The starting design is a nanobody that rests against helices of the flagellar protein FliT from Piscirickettsiaceae.

Target sequence: MSNKAVKTYMSSIAKDQLILLSHSKNMLLLAQQHKFAELEVLQKQWQPLLEKMLNRYGEQLNIVRAVLLEDAQQMERVLLASQAELGQHFLQSVKANKSVRKYVEP

Starting design: EVKLVESGGGLVQPGGSLRLSCAASGSIFFLSSMGWYRQTPGKQRDLVADITPNDSTNYGDSVKGRFTISRDNTKNTVYLQMNSLKPEDTAVYYCYGRPLFGPSYWGQGTQVTVSS

Predicted structure:
Amino acid sequence: MSNKAVKTYMSSIAKDQLILLSHSKNMLLLAQQHKFAELEVLQKQWQPLLEKMLNRYGEQLNIVRAVLLEDAQQMERVLLASQAELGQHFLQSVKANKSVRKYVEP
Amino acid sequence: EVKLVESGGGLVQPGGSLRLSCAASGSIFFLSSMGWYRQTPGKQRDLVADITPNDSTNYGDSVKGRFTISRDNTKNTVYLQMNSLKPEDTAVYYCYGRPLFGPSYWGQGTQVTVSS
């Protein structure tokens, strides 16, 4: 079987790793731009996506773990800074986006 | 739909040791800080120990030097080794996971009792 079959095999995990990395970078970008409504949409998609990929690939995803963690840490800094700048009323709207609360409290 | 399962609690004499375990689903464990809080009746929950995804550890003052937190990424499990147990360590111990996105998760708790 041809070059096409080998290419498909090689691209499947690499494609899915890129999907995870892209999703993570897009969330970071939206956080940096203070586009919290759009961030909430991507954040809701993240948990099912991550769960699906971990079920499929298990430990093979460890190779991208460090990059995902770096994005997460940078996003946490941005969200904490945004919380410090927001009024109490707006903080209650941002609390409905659970990402911000979770990085401030255990 | 429980995503954190604690085990290892029980009754032990002063000076004894216990090891708590908390098994988590991979999607919780993969990028989360994991750790333990404890609660005695009538008091607020106190931090016991936590471990970041990068393996940095933090301990409550009353347990430093006696307790050790660790994680096993291949088993999606966090451990609390408790040595030199004292009666004041008696509490319900709660495992928690603080993922990057989504809500924090808590276990149902496991009782640790240190008594002669």

Residues are numbered sequentially along each chain, not by an antibody scheme. In the binder's CDR1, S27 lies against target E51, F30 against target L50, L54, L61 and R65, and L31 against target L68 and L69. The backbones of binder F30 and CDR2 residue P53 hydrogen-bond to target R65, and P53 also touches target L69. In CDR3, R98 meets target K102, L100 target A72, and F101 target Q43 and M75. Framework R71 sits near the like-charged target R65.

All structures and binding effects here are computed, not measured. Each trial mutates the incumbent, the best binder so far, and is compared with it.

## Trial 1

What follows from N to D at position 54 and P to E at position 99? N54 in CDR2 grazes target L69 and Q73, while P99 in CDR3 has no steady contact.

Prediction: Computed binding goes down, so the starting design stays. The pose shifts, D54 grazes target R65 and L69, E99 hydrogen-bonds to target Q47, and binder L31 reaches target L50. These contacts do not explain the loss.

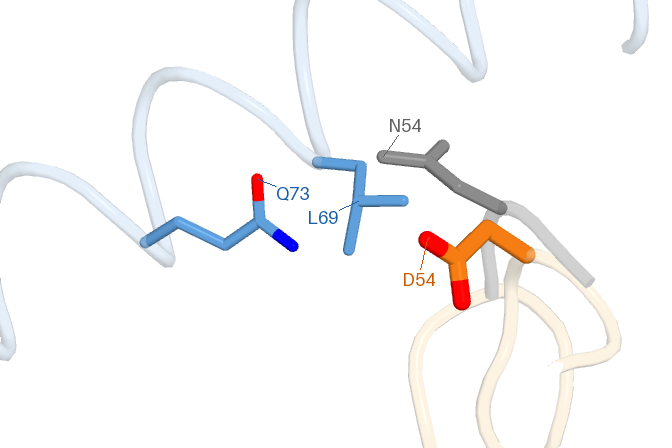
N to D at position 54 near target L69 and Q73, with the old side chain gray, the new one orange and target residues blue. Here and below, any dashes link polar atoms that lie close in one sampled model; the description keeps to bonds found in a majority of the models.

## Trial 2

P53 touches target R65 and L69, and G102 in CDR3 brushes target Q43. How do P to R at position 53 and G to E at position 102 fare?

Prediction: The pair is predicted to destabilize the complex greatly, leaving no reliable pose, and is dropped. Another positive charge near target R65 may be unwelcome, though losing the flexible glycine could also matter.

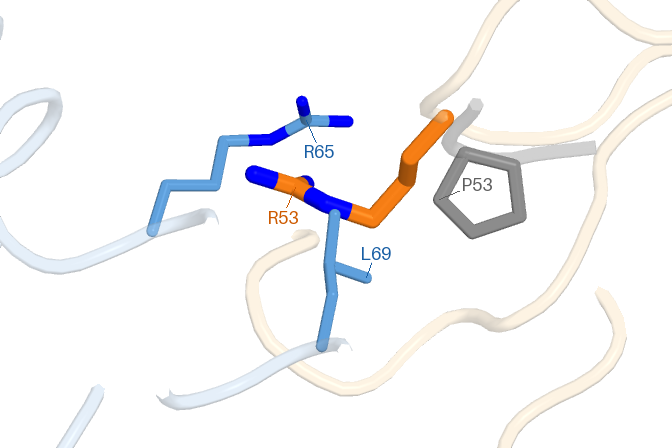
P to R at position 53, with target R65 and L69.

## Trial 3

Neither Y96 nor S104 in CDR3 touches the target steadily. What happens with Y to F at position 96 and S to A at position 104?

Prediction: Predicted affinity is essentially unchanged, and the incumbent stays. The pose moves, but neither new residue finds a steady contact, which probably explains the indifference.

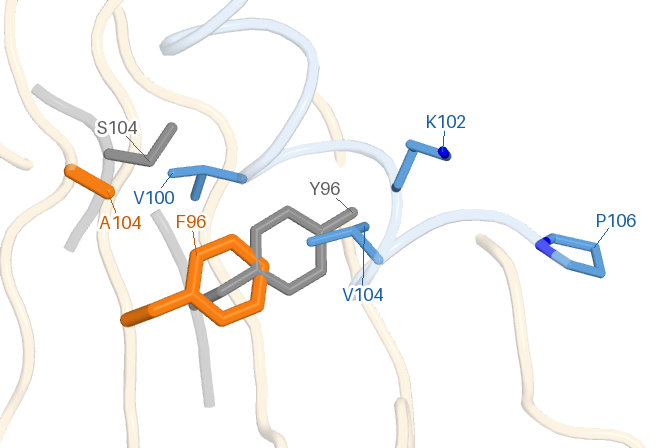
Y to F at position 96 and S to A at position 104, with target V100, K102, V104 and P106.

## Trial 4

What about L to K at position 100 and F to G at position 101? L100 rests on target A72, and F101 on target Q43 and M75.

Prediction: Predicted affinity increases, and both mutations are carried forward. In a shifted pose, K100 lies along target A72 and Q73, and the G101 backbone hydrogen-bonds to target Q43 and E76. Binder S27 gains packing on target Q47 and hydrogen bonds to target E51. Removing the ring may let the loop backbone approach polar partners, though neither mutation is tested alone.

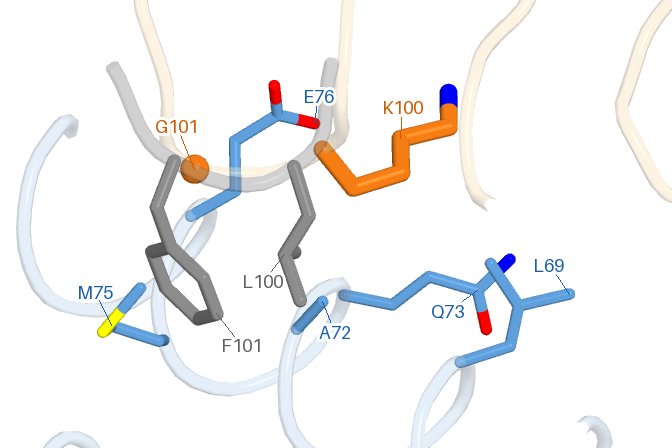
L to K at position 100 and F to G at position 101, with target A72, Q73, M75 and E76.

## Trial 5

L31 covers target L68 and L69, and Y105 in CDR3 now hydrogen-bonds to target Q47. What do L to P at position 31 and Y to I at position 105 do?

Prediction: Computed binding goes down sharply, with no dependable pose, and both are discarded. Proline may distort CDR1, and isoleucine cannot make the tyrosine's hydrogen bond.

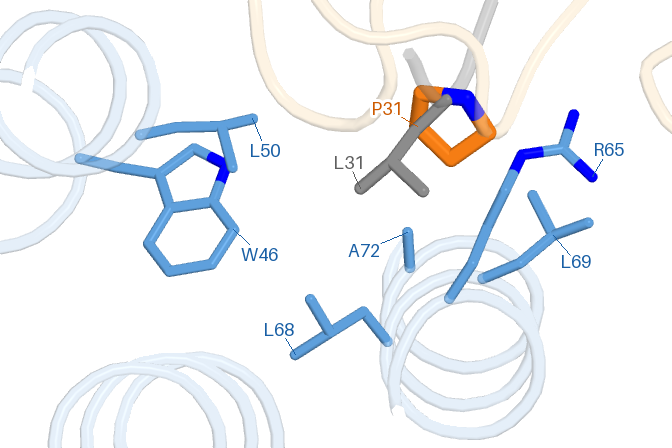
L to P at position 31, with target L50, L68 and L69.

## Trial 6

How does the binder take F to Y at position 30 and Y to P at position 105? F30 sits among target L50, L54, L61 and R65, and Y105 bonds to target Q47.

Prediction: Predicted affinity decreases greatly, and the incumbent stands. The pose is uncertain, but a hydroxyl may suit the leucine patch poorly, and proline may disturb the end of CDR3.

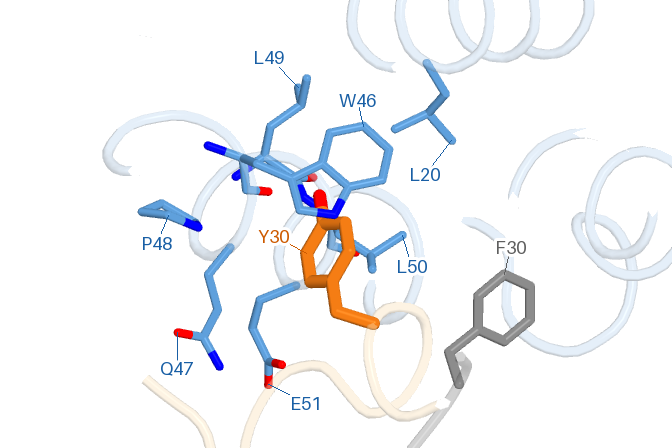
F to Y at position 30, with target W46, Q47, L50 and E51.

## Trial 7

S27 hydrogen-bonds to target Q47 and E51 and touches target L50, while F30 occupies the leucine patch. What comes of S to N at position 27 with F to Y at position 30?

Prediction: This is predicted to destabilize the complex severely and is not kept. No trustworthy pose emerges. Asparagine may be too large for serine's close hydrogen bonds, and the tyrosine could also contribute.

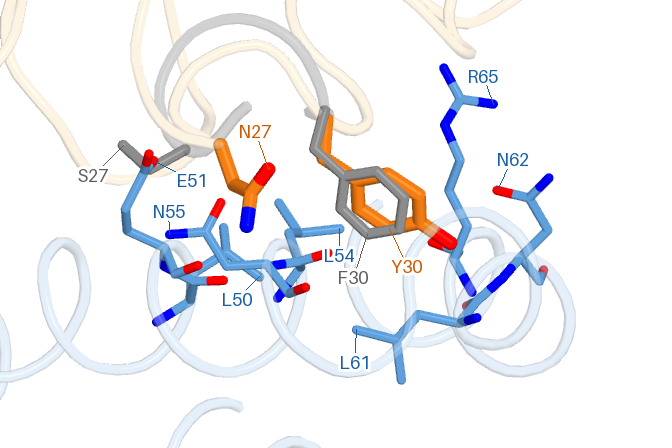
S to N at position 27 and F to Y at position 30, with target L50, E51, L54 and L61.

## Trial 8

What is the effect of F to I at position 30 and K to L at position 100? F30 lies on the target's leucine patch, and K100 on target A72 and Q73.

Prediction: Computed binding goes down steeply, the pose is unresolved, and the incumbent remains. The starting design accommodates L100, so suspicion leans toward isoleucine, which may cover the patch less well than a ring.

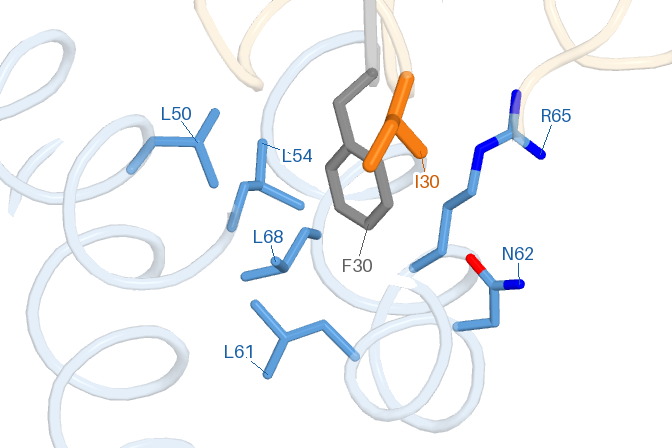
F to I at position 30, with target L50, L54, L61 and R65.

## Trial 9

With F30 on the target's leucines and Y105 bonded to target Q47, where do F to S at position 30 and Y to Q at position 105 lead?

Prediction: Predicted affinity decreases markedly, without a credible pose, so neither is retained. Small, polar serine would probably leave the hydrophobic patch uncovered. The glutamine's share is unknown.

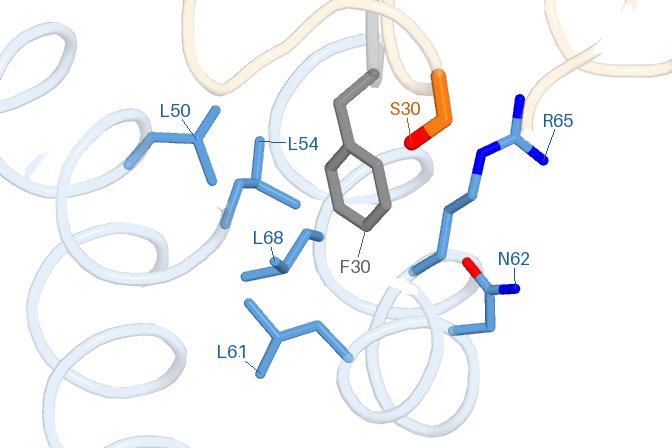
F to S at position 30, with target L50, L54 and L61.

## Trial 10

I28 in CDR1 only skims target Q47, whereas F30 nestles among the target's leucines. What results from I to S at position 28 and F to V at position 30?

Prediction: The mutations are predicted to destabilize the complex strongly and are set aside. No pose is convincing. Valine is hydrophobic but may be too short to span the patch, and serine could alter the loop.

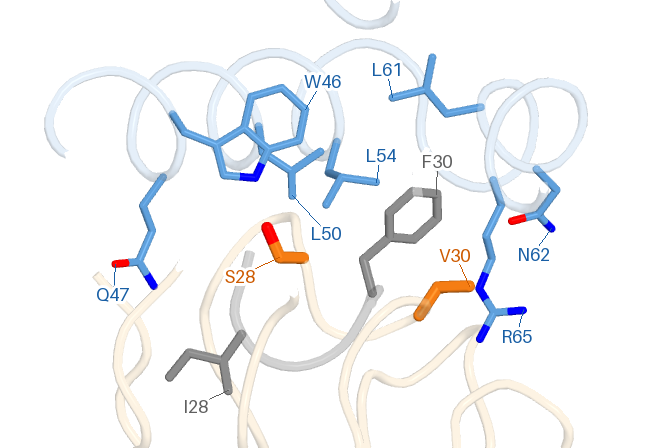
I to S at position 28 and F to V at position 30, with target Q47, L50, L54 and L61.

## Trial 11

How do I to V at position 28 and G to F at position 101 compare? I28 skims target Q47, and the G101 backbone bonds to target Q43 and E76.

Prediction: Computed binding goes up, making this the incumbent. The pose shifts and V28 still skims target Q47. F101 trades the backbone bonds for packing on target M27, Q43, W46, A72 and M75. The ring reaches further than in the starting design, which may help, but valine's role is not separated.

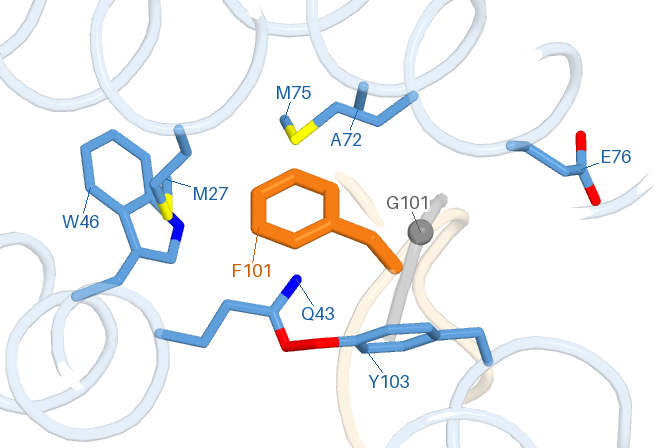
G to F at position 101, with target M27, Q43, W46, A72 and M75.

## Trial 12

G26 in CDR1 brushes target E51 and L54, beside F30 on the leucine patch. What do G to D at position 26 and F to Y at position 30 bring?

Prediction: Predicted affinity decreases, and both are dropped. In a shifted pose, Y30 keeps target L50, L54 and R65 but loses L61, while D26 grazes the like-charged target E51. Binder S27 leaves target L50, and F101 exchanges target M27 and W46 for L79. Binder N54 bonds to target Q73 and T74 touches target E59, but poorer hydrophobic packing and charge repulsion may outweigh these gains.

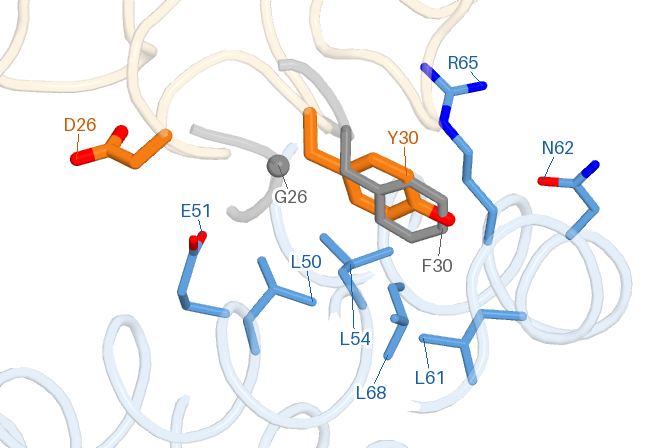
G to D at position 26 and F to Y at position 30, with target L50, E51, L54 and L61.

## Trial 13

What happens with L to Y at position 31 and K to T at position 100? L31 covers target L68 and L69. K100 lies along target A72, Q73 and E76, forming a salt bridge with E76.

Prediction: Computed binding goes down heavily, with no reliable pose, and the incumbent holds. Tyrosine may crowd the target's leucines, and threonine may fit the neighbouring helix surface poorly.

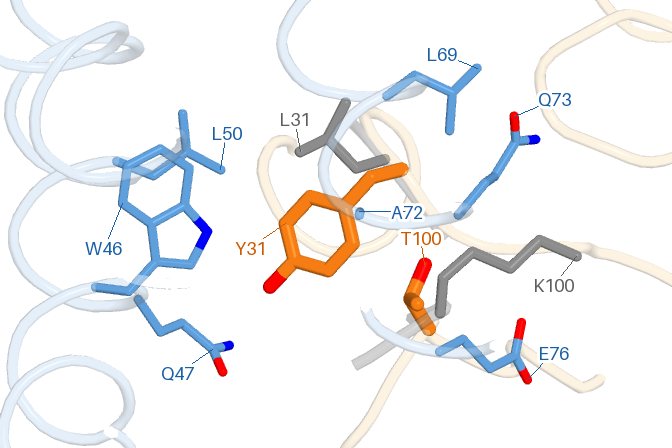
L to Y at position 31 and K to T at position 100, with target L69, A72, Q73 and E76.

## Trial 14

K100 pairs with target E76, and F101 packs against target M27, Q43, W46, A72 and M75. How do K to P at position 100 and F to G at position 101 fare?

Prediction: The pair is predicted to stabilize the complex and is carried forward. The pose shifts, P100 rests on target A72, Q73 and E76, and the G101 backbone bonds to target Q43 and E76. Binder R98 takes over the salt bridge to target E76, and framework V2 meets target Q47. Rigid proline beside flexible glycine may favor a well-fitting turn, so the best residue at 101 could depend on its neighbours.

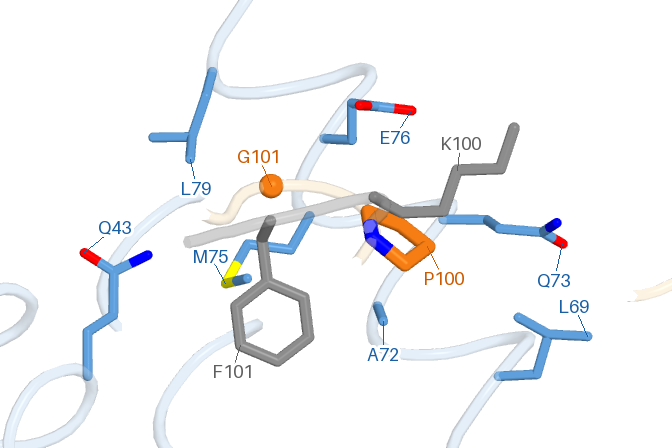
K to P at position 100 and F to G at position 101, with target Q43, A72, Q73 and E76.

## Trial 15

What follows from S to L at position 27 and P to I at position 100? S27 bonds to target Q47 and E51, and P100 rests on target A72, Q73 and E76.

Prediction: Predicted affinity decreases sharply, no pose is dependable, and neither mutation stays. Leucine lacks serine's hydrogen-bonding hydroxyl, and isoleucine may fail to hold the turn.

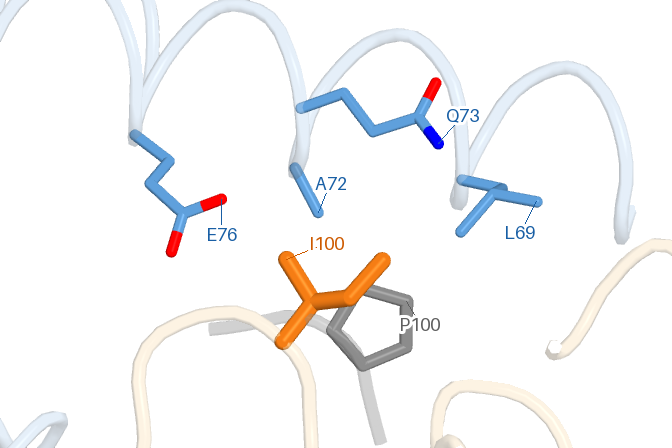
P to I at position 100, with target L69, A72, Q73 and E76.

## Trial 16

G26 brushes target E51 and L54, and F30 spans the target's leucine patch. What about G to D at position 26 with F to L at position 30?

Prediction: Computed binding goes down a long way, leaving the pose uncertain and the incumbent in place. Tyrosine keeps a pose alongside D26 in an earlier background, hinting that the ring matters beyond hydrophobicity.

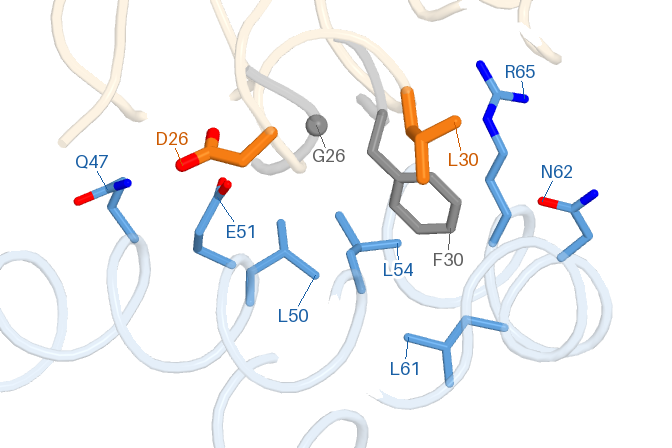
G to D at position 26 and F to L at position 30, with target L50, E51, L54 and L61.

## Trial 17

How does the binder respond to L to I at position 31 and R to Y at position 98? L31 covers target L68 and L69, and R98 forms a salt bridge with target E76.

Prediction: These are predicted to destabilize the complex greatly and are discarded. No credible pose remains. Tyrosine removes the charge pairing, and isoleucine's branching near the backbone may spoil the packing.

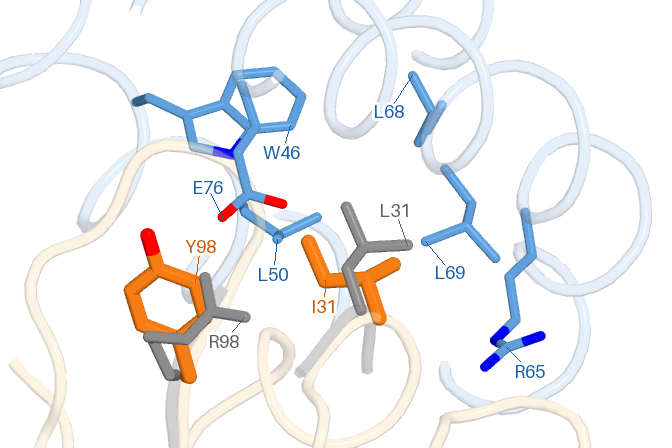
L to I at position 31 and R to Y at position 98, with target L68, L69 and E76.

## Trial 18

L31 lies on target L68 and L69, while Y105 now only grazes target Q47. What do L to M at position 31 and Y to R at position 105 do?

Prediction: Predicted affinity decreases greatly, so the incumbent stays. In a shifted pose, M31 touches target L50, L68 and L69, and R105 has no steady contact. Binder Y37 gains target E105, while P100 loses target E76. These changes do not readily explain so large a drop.

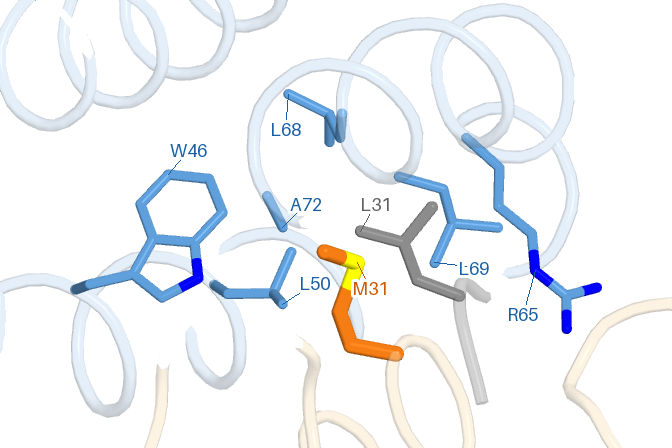
L to M at position 31, with target L50, L68 and L69.

## What the target wants

The best design comes from trial 14, with a confidently modelled interface and far higher predicted affinity than the start. It carries I to V at position 28, L to P at position 100 and F to G at position 101.

Final design: EVKLVESGGGLVQPGGSLRLSCAASGSVFFLSSMGWYRQTPGKQRDLVADITPNDSTNYGDSVKGRFTISRDNTKNTVYLQMNSLKPEDTAVYYCYGRPPGGPSYWGQGTQVTVSS

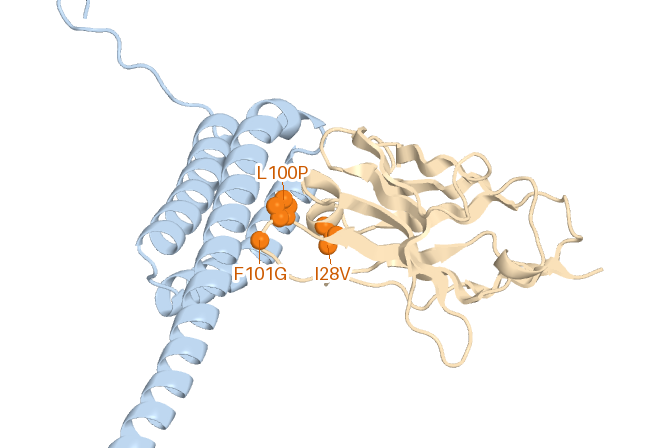
The whole final complex, with the target pale blue, the binder pale orange and side chains that differ from the start as orange spheres.

Because the mutations come in pairs, preferences at single positions are inferences. In CDR1, the predictions favor phenylalanine at 30 on target L50, L54 and L61, leucine at 31 on target L68 and L69, and a small hydrogen-bonding serine at 27 beside target Q47 and E51. In CDR2, they favor keeping P53, whose backbone bonds to target R65.

Every predicted gain involves CDR3 position 101, where either a packing ring or a backbone-bonding glycine can serve. The favored arrangement is P100 against target A72, Q73 and E76, G101 bonding to target Q43 and E76, and a positive R98 paired with target E76.

The predictions argue against replacing binder F30 or L31, even with similar residues, and against enlarging S27. They also disfavor variants that put an acid near target E51, add an arginine near target R65, or replace binder Y105.